An arginine that offered both a packing surface and hydrogen bonds stood out at the site on the target, a plasmid stabilization system protein. Phenylalanines flanked it, with a short strand and charged residues nearby.

Target sequence: MDRYTVNTPQTIFDQIKSIKNYIQDVLLSPDAALKTSQLLLEGIKSLQTFPERGFDADEKVGRQISKQYKTFGIVIANRKYLLFYNINTEDKIVNVTHLLPVKSDYAKLFL

Starting nanobody (VHH) sequence: DVQLVESGGGLVHPGGSLRLSCAASGRTFSISLMGWFRQAPGKDREFVAAISWRGGSTYYADSVQGRFTISRDNDKNSVYLQMNSLKPEDTAVYYCAADEYGSPDLDSDDFEYWGRGTQVTVSS

Backbone model:
Amino acid sequence: MDRYTVNTPQTIFDQIKSIKNYIQDVLLSPDAALKTSQLLLEGIKSLQTFPERGFDADEKVGRQISKQYKTFGIVIANRKYLLFYNINTEDKIVNVTHLLPVKSDYAKLFL
Amino acid sequence: DVQLVESGGGLVHPGGSLRLSCAASGRTFSISLMGWFRQAPGKDREFVAAISWRGGSTYYADSVQGRFTISRDNDKNSVYLQMNSLKPEDTAVYYCAADEYGSPDLDSDDFEYWGRGTQVTVSS
């Protein structure tokens, strides 16, 4: 079984914290905040195995997001968030690049 | 939306081979991941194999690695499972599954579309 190292920038962890705090403090839903943050972290960890299962993010956005690597995506946290990443197959590394709400205009992010 | 139809199941002796087919129809352009699951009587539905639709990358459960091969034909919107060296424990209903967005795990709860299944029986 091939295991990938999942390289996750601090900005992604900061985003997860911001999402958790918003649900907890603005939406007044502390149980949901904890559950959502756990599901986001589990979604990132899942990329250790078969990260190629993700959809073709370049095709869905309509342009090449990275010059060096194809960009993949999966939906996580009860299909509420998109996780974008690329795969370095040679070194067995997954590089997480974006965490975005499914209901966002993420295509404009890459213009 | 997306409909999946399995075929190719049947009765085979241990050590034999079968080839399952799954034809997809409807909104097939949105599929990114297809796979096979199986359910034996009295057991939970379990993952067998998956293939990424555009890239053709494959992944197998440990129990079938080296014996089963998943493949696809994009022109026919079809996925196949070649099952070799069949064992009595491979006896199950086999289901084709598909998903638009790739799942966080290869769990049956994570796939959006399902076929009705085809019976495979491996018996002396």

All structures and effects on binding were computed, not measured. Residues were numbered sequentially along each chain, without an antibody numbering scheme.

In the starting model, the binder's Leu33 packed against that arginine, Arg53, and the CDR3 backbone hydrogen-bonded to it. Binder Leu33, Tyr59 and Leu106 gathered around target Phe50, while Ser32 and Tyr101 lay against target Phe55. Each design added mutations to the incumbent, the best sequence up to that point.

## Design 1

In predicted binding, S32A+A50V+D105Y was a large step backward from the starting nanobody. Binder Ser32 in CDR1 had rested on target Phe55, while Ala50 in CDR2 and Asp105 in CDR3 had only grazed the site. The variant could not be placed reliably, so its contacts offered no explanation.

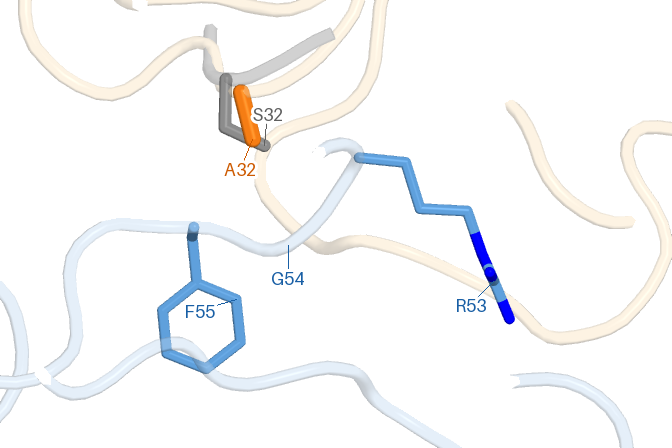
S32A beside target Arg53, Gly54 and Phe55, with the old side chain gray, the new one orange and target residues blue. Here and below, any dashes link polar atoms that lie close in one sampled model; the discussion ignores those that don't recur across predictions.

## Design 2

With L33I+E100K+D105Y, the nanobody was expected to bind about equally well, and the incumbent stayed. Binder Ile33 kept leucine's packing on target Phe50 and Arg53, and Lys100 remained peripheral. The larger Tyr105 reached target Glu42 and Gly43 and hydrogen-bonded to the backbone of Leu39 and Ala77. These and other gains may have been offset as binder Tyr101 lost its packing on target Phe55 and Lys60, and Leu106 on Phe50.

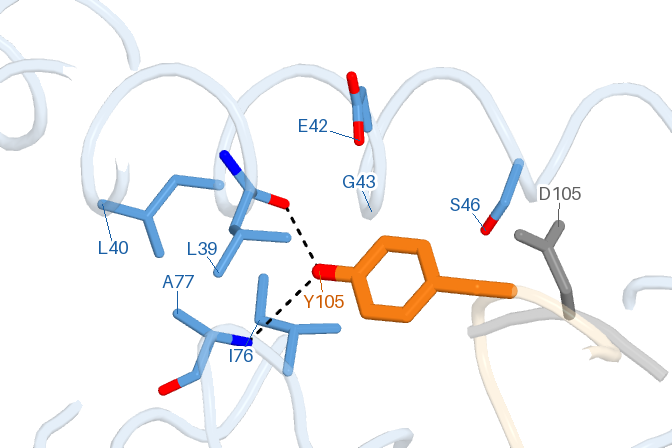
D105Y among target Leu39, Glu42, Gly43 and Ala77.

## Design 3

For L33P, predicted binding was lower. Binder Leu33 had lain against target Phe50 and Arg53, and no dependable pose emerged with proline. Proline has a shorter reach and no backbone NH, so it may have removed useful packing or distorted CDR1.

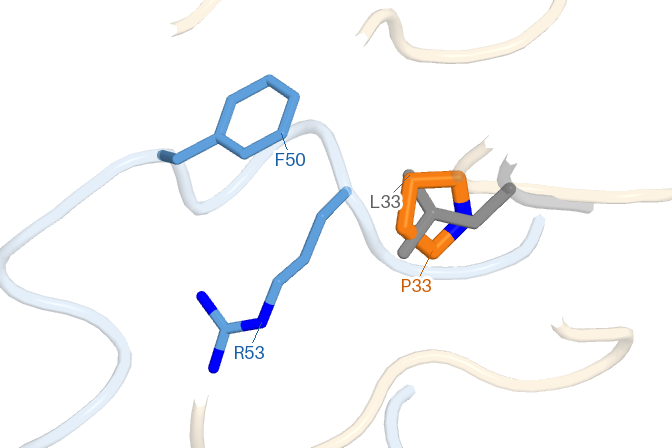
L33P next to target Phe50 and Arg53.

## Design 4

In modelled binding, A50S+D99G+S103F was a step down from the incumbent. It made binder position 50 polar beside target Phe50, removed the carboxylate that paired with target Arg79, and added bulk at binder Ser103, whose backbone had bonded to target Arg53. Any of these could have hurt, but the new pose was too uncertain to interpret.

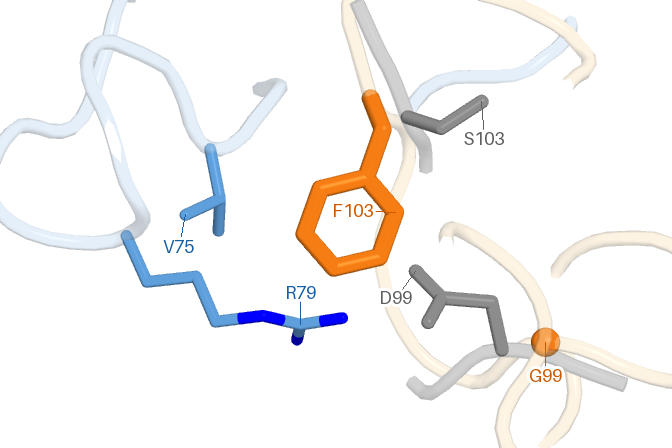
S103F and D99G with target Val75 and Arg79.

## Design 5

With S57R+Y59F+Y101F, the nanobody was predicted to bind far worse. Binder Ser57 had contacted target Glu52, Tyr59 had covered Thr49 and Phe50, and Tyr101 had met Phe55, Lys60 and Val75. Although arginine might seem to suit a neighboring glutamate and both rings were preserved, no credible placement was found. The effects of added bulk and missing hydroxyls could not be separated.

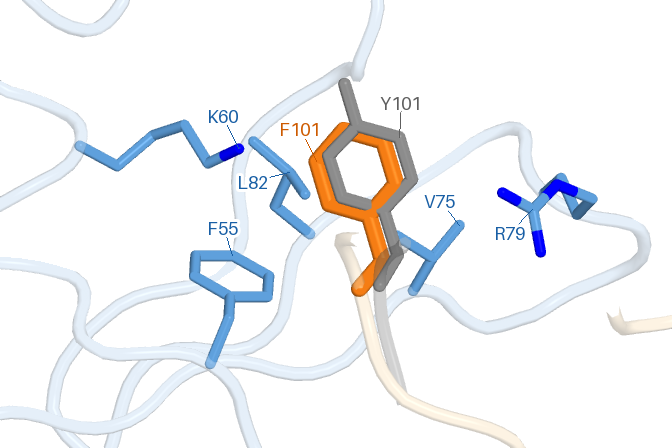
Y101F among target Phe55, Lys60, Val75 and Arg79.

## Design 6

For S32A+A50V+G102P, computed binding was far higher, and this design became the incumbent. Binder Gly102 had only skimmed the target, whereas Pro102 packed against Arg53 and Phe55 and formed a main-chain hydrogen bond with Val75. Binder Val50 now pressed on target Phe50, and Ala32 stayed on Phe55. The backbone of binder Tyr101 gained a bond to target Arg79, although the Asp99 salt bridge to that residue was among the contacts lost.

Proline plausibly added nonpolar surface while holding CDR3 in a shape suited to the target strand. The poor showing of S32A+A50V alongside D105Y in design 1 pointed toward G102P, but that mutation was not tested alone.

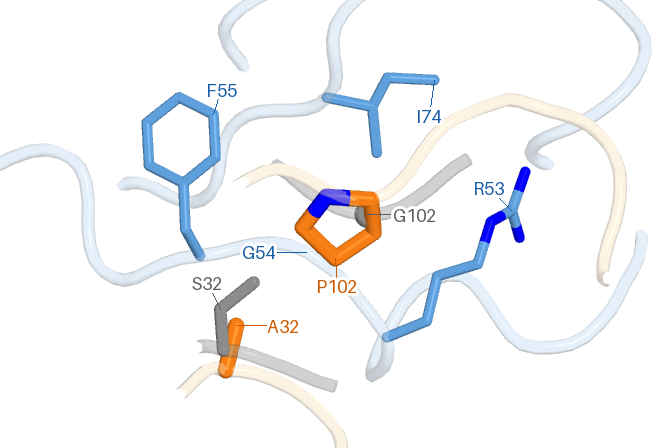
G102P and S32A against target Arg53, Gly54, Phe55 and Ile74.

## Design 7

In predicted binding, L33A+S57D+P102R was a major setback from the new incumbent. It shortened the binder side chain lying on target Phe50 and Arg53, put a negative charge near target Glu52, and exchanged the compact proline for a long cation near Arg53. Lost packing and charge repulsion were both plausible, but no trustworthy pose was available to check them.

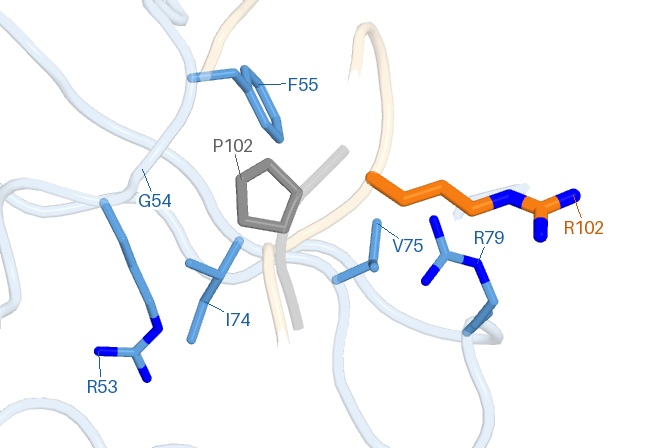
P102R laid onto the earlier design's pose, with target Arg53, Phe55, Val75 and Arg79.

## Design 8

With A32W, the nanobody was expected to bind far worse. Binder Ala32 had fitted against target Phe55, but tryptophan found no consistent contact. New contacts appeared elsewhere, while binder Leu33 left target Phe50 and binder Arg54 lost its salt bridge to Glu59. The indole was probably too large for the space and shifted the interface.

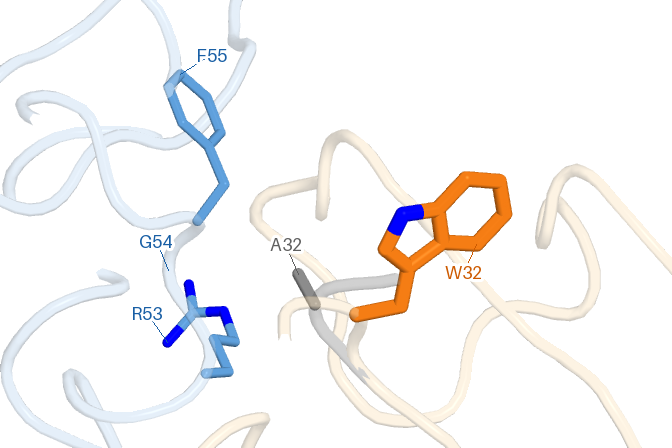
A32W beside target Arg53, Gly54 and Phe55.

## Design 9

For P102L, modelled binding was far lower. Binder Pro102 had engaged target Arg53, Phe55 and Val75, and the leucine variant had no well-defined placement. This single mutation suggested that hydrophobicity was not enough here, and that proline's compact ring or backbone restraint mattered.

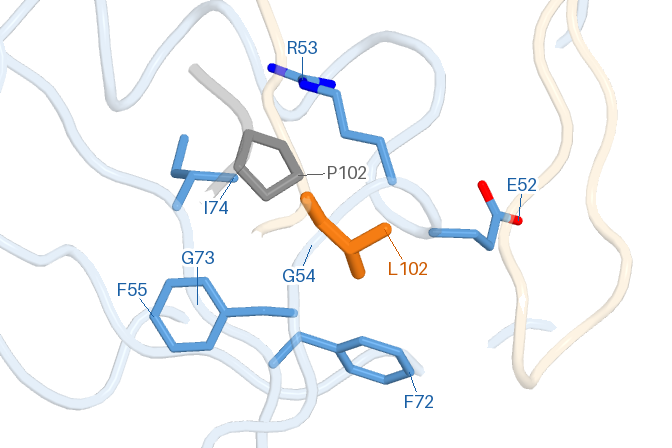
P102L laid onto the earlier design's pose, with target Arg53, Gly54, Phe55 and Ile74.

## Design 10

In computed binding, S30I+Y101F+L106P fell behind the incumbent. Binder Ile30 made no lasting contact, Phe101 kept the tyrosine's partners, and Pro106 packed on target Phe50 and Arg53, which leucine had only brushed. The contacts did not explain the decline.

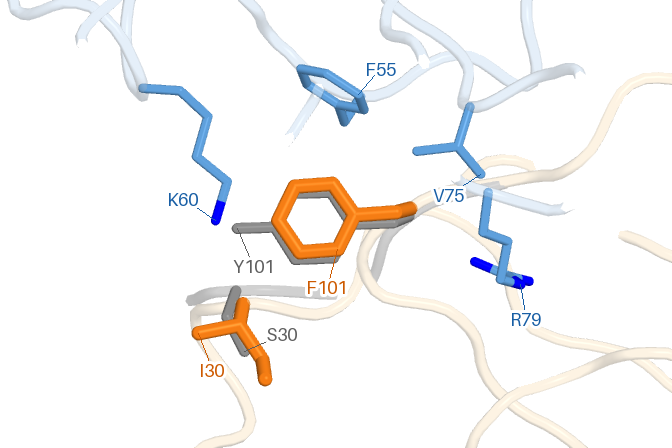
Y101F and S30I with target Phe55, Lys60, Val75 and Arg79.

## Design 11

With Y59F+P102D+S103D, the nanobody was predicted to bind much more weakly. Binder Tyr59 had lain on target Met1, Thr49 and Phe50, while Pro102 and Ser103 had both engaged Arg53. The variant's pose was unresolved. Acidic residues might seem suited to an arginine, but the earlier contacts used a ring and the backbone, which added charge probably could not replace.

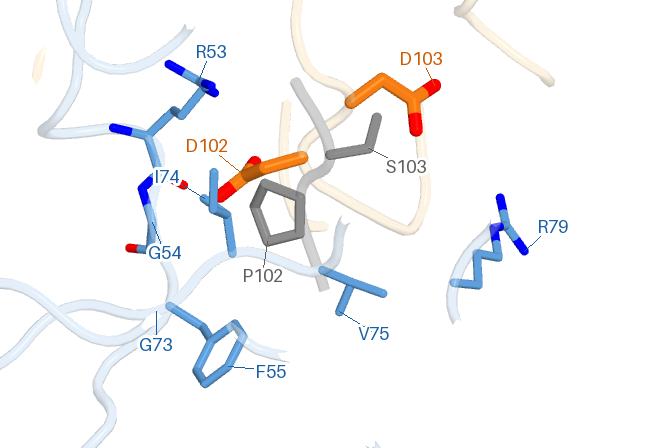
P102D and S103D near target Arg53, Phe55, Val75 and Arg79.

## Design 12

For S30T+Y59G+S103T, expected binding was far lower. Binder Thr30 stayed at the margin near target Lys60, and Thr103 preserved the backbone bond to Arg53. Gly59, however, kept almost none of the tyrosine's packing on target Met1, Thr49 and Phe50. Loss of that ring was the likeliest cause, though it was not isolated.

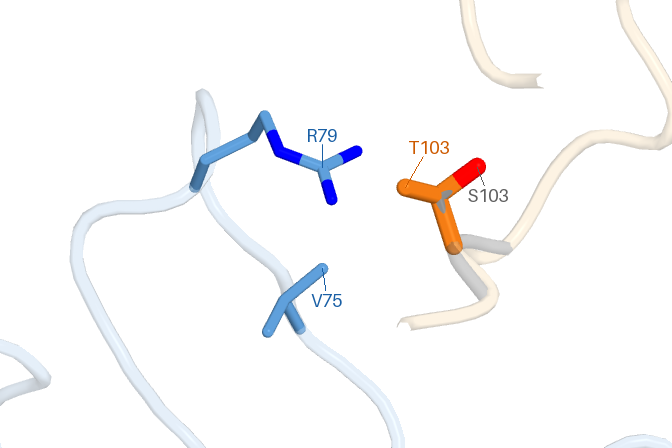
S103T near target Val75 and Arg79.

## Design 13

In predicted binding, P104A was an improvement over the incumbent and was carried forward. Binder Ala104 kept the backbone bond to target Arg53 but gave up proline's packing on Gly43, Ser46 and Ile76, and binder Tyr59 left target Met1. The contacts alone did not account for the gain. Alanine may have relieved crowding or let CDR3 settle with less strain.

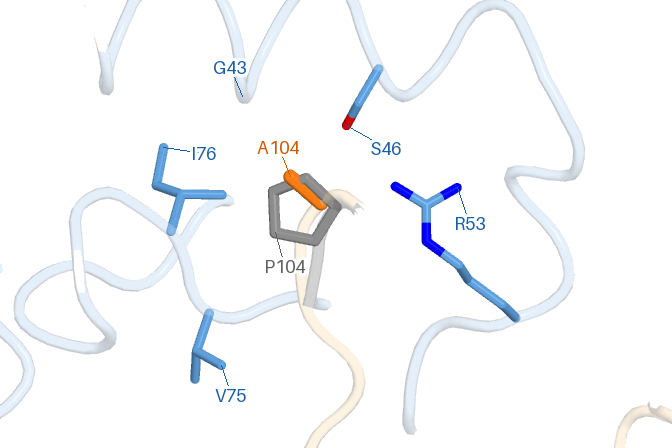
P104A among target Gly43, Ser46, Arg53, Val75 and Ile76.

## Design 14

With V50Y+E100K+D105Y, the nanobody was expected to bind better, and this design became the incumbent. Binder Tyr50 presented an aromatic ring to target Phe50, and Tyr105 hydrogen-bonded to target Glu42, where aspartate had had no stable partner. Lys100 gave up glutamate's salt bridge to target Lys60, and the bridge from binder Arg54 to Glu59 also disappeared.

Elsewhere, binder Asp99 regained target Arg79, Tyr59 returned to Met1, and Ala104 formed a main-chain bond with Val75. E100K+D105Y had brought no net gain alongside L33I in design 2, so either Tyr50 or the altered background may have made the difference.

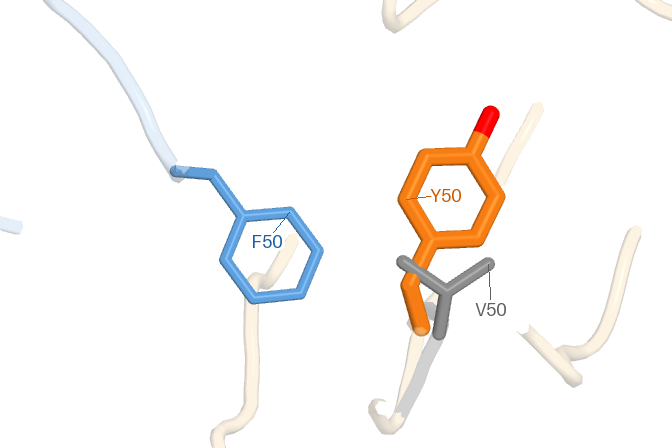
V50Y beside target Phe50.

## Design 15

For L33I+P102G+L106H, computed binding was far lower. Binder Leu33, Pro102 and Leu106 had all packed around target Arg53, and the variant could not be positioned with confidence. Ile33 had appeared tolerable in design 2, so suspicion fell on the flexibility of Gly102 or on the more polar His106 facing target Thr49 and Phe50.

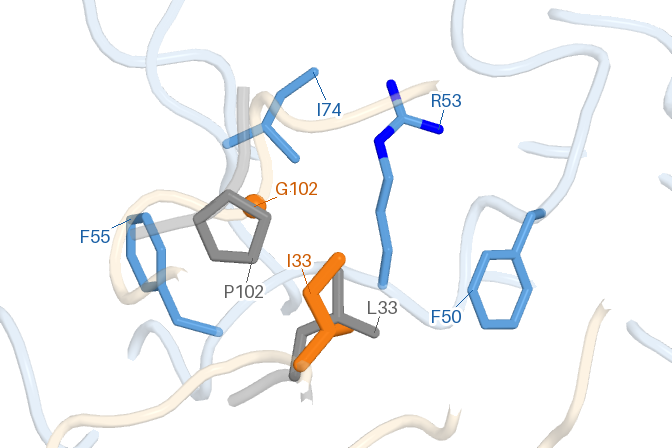
P102G and L33I with target Phe50, Arg53, Phe55 and Ile74.

## Design 16

In modelled binding, S30K was neither a clear gain nor a clear loss, and it was not kept. Like serine, binder Lys30 made only glancing contact with target Glu59. The opposite charges formed no salt bridge, perhaps because the lysine remained solvated at the rim.

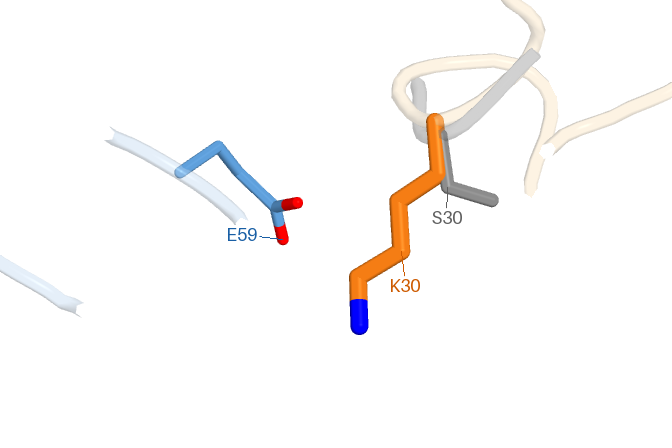
S30K near target Glu59.

## What the predictions favored

Design 14 was the best overall, with far better predicted binding than the start and a confidently modelled interface. It carried S32A+A50Y+E100K+G102P+P104A+D105Y.

Final sequence: DVQLVESGGGLVHPGGSLRLSCAASGRTFSIALMGWFRQAPGKDREFVAYISWRGGSTYYADSVQGRFTISRDNDKNSVYLQMNSLKPEDTAVYYCAADKYPSAYLDSDDFEYWGRGTQVTVSS

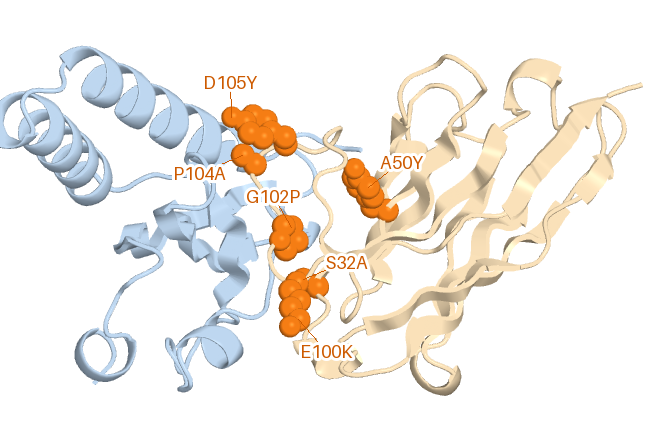
The whole final complex, with the target pale blue, the binder pale orange and side chains that differ from the start as orange spheres.

The predictions favored a CDR3 whose backbone bonded to target Arg53, Val75 and Arg79. On the binder, this went with proline at 102, packed against target Arg53 and Phe55, and alanine in preference to proline at 104. Around target Phe50, the preferred binder residues were aliphatic or aromatic: Leu33, Tyr50, Tyr59 and Leu106. Target Phe55 was best met by a small residue at binder position 32 together with Tyr101. At the edges, binder Asp99 and Asp110 paired with target Arg79, and Tyr105 with Glu42, although their separate contributions were not established.

The clearest binder changes to avoid were tryptophan at 32, proline at 33 and leucine at 102, each unfavorable alone. Every design that replaced Pro102 or Tyr59 was predicted to bind far worse, though Tyr59 was only changed in combination. Overall, the predictions favored side chains that fitted around Arg53 and its flanking phenylalanines, while extra contacts or opposite charges were no assurance of a gain.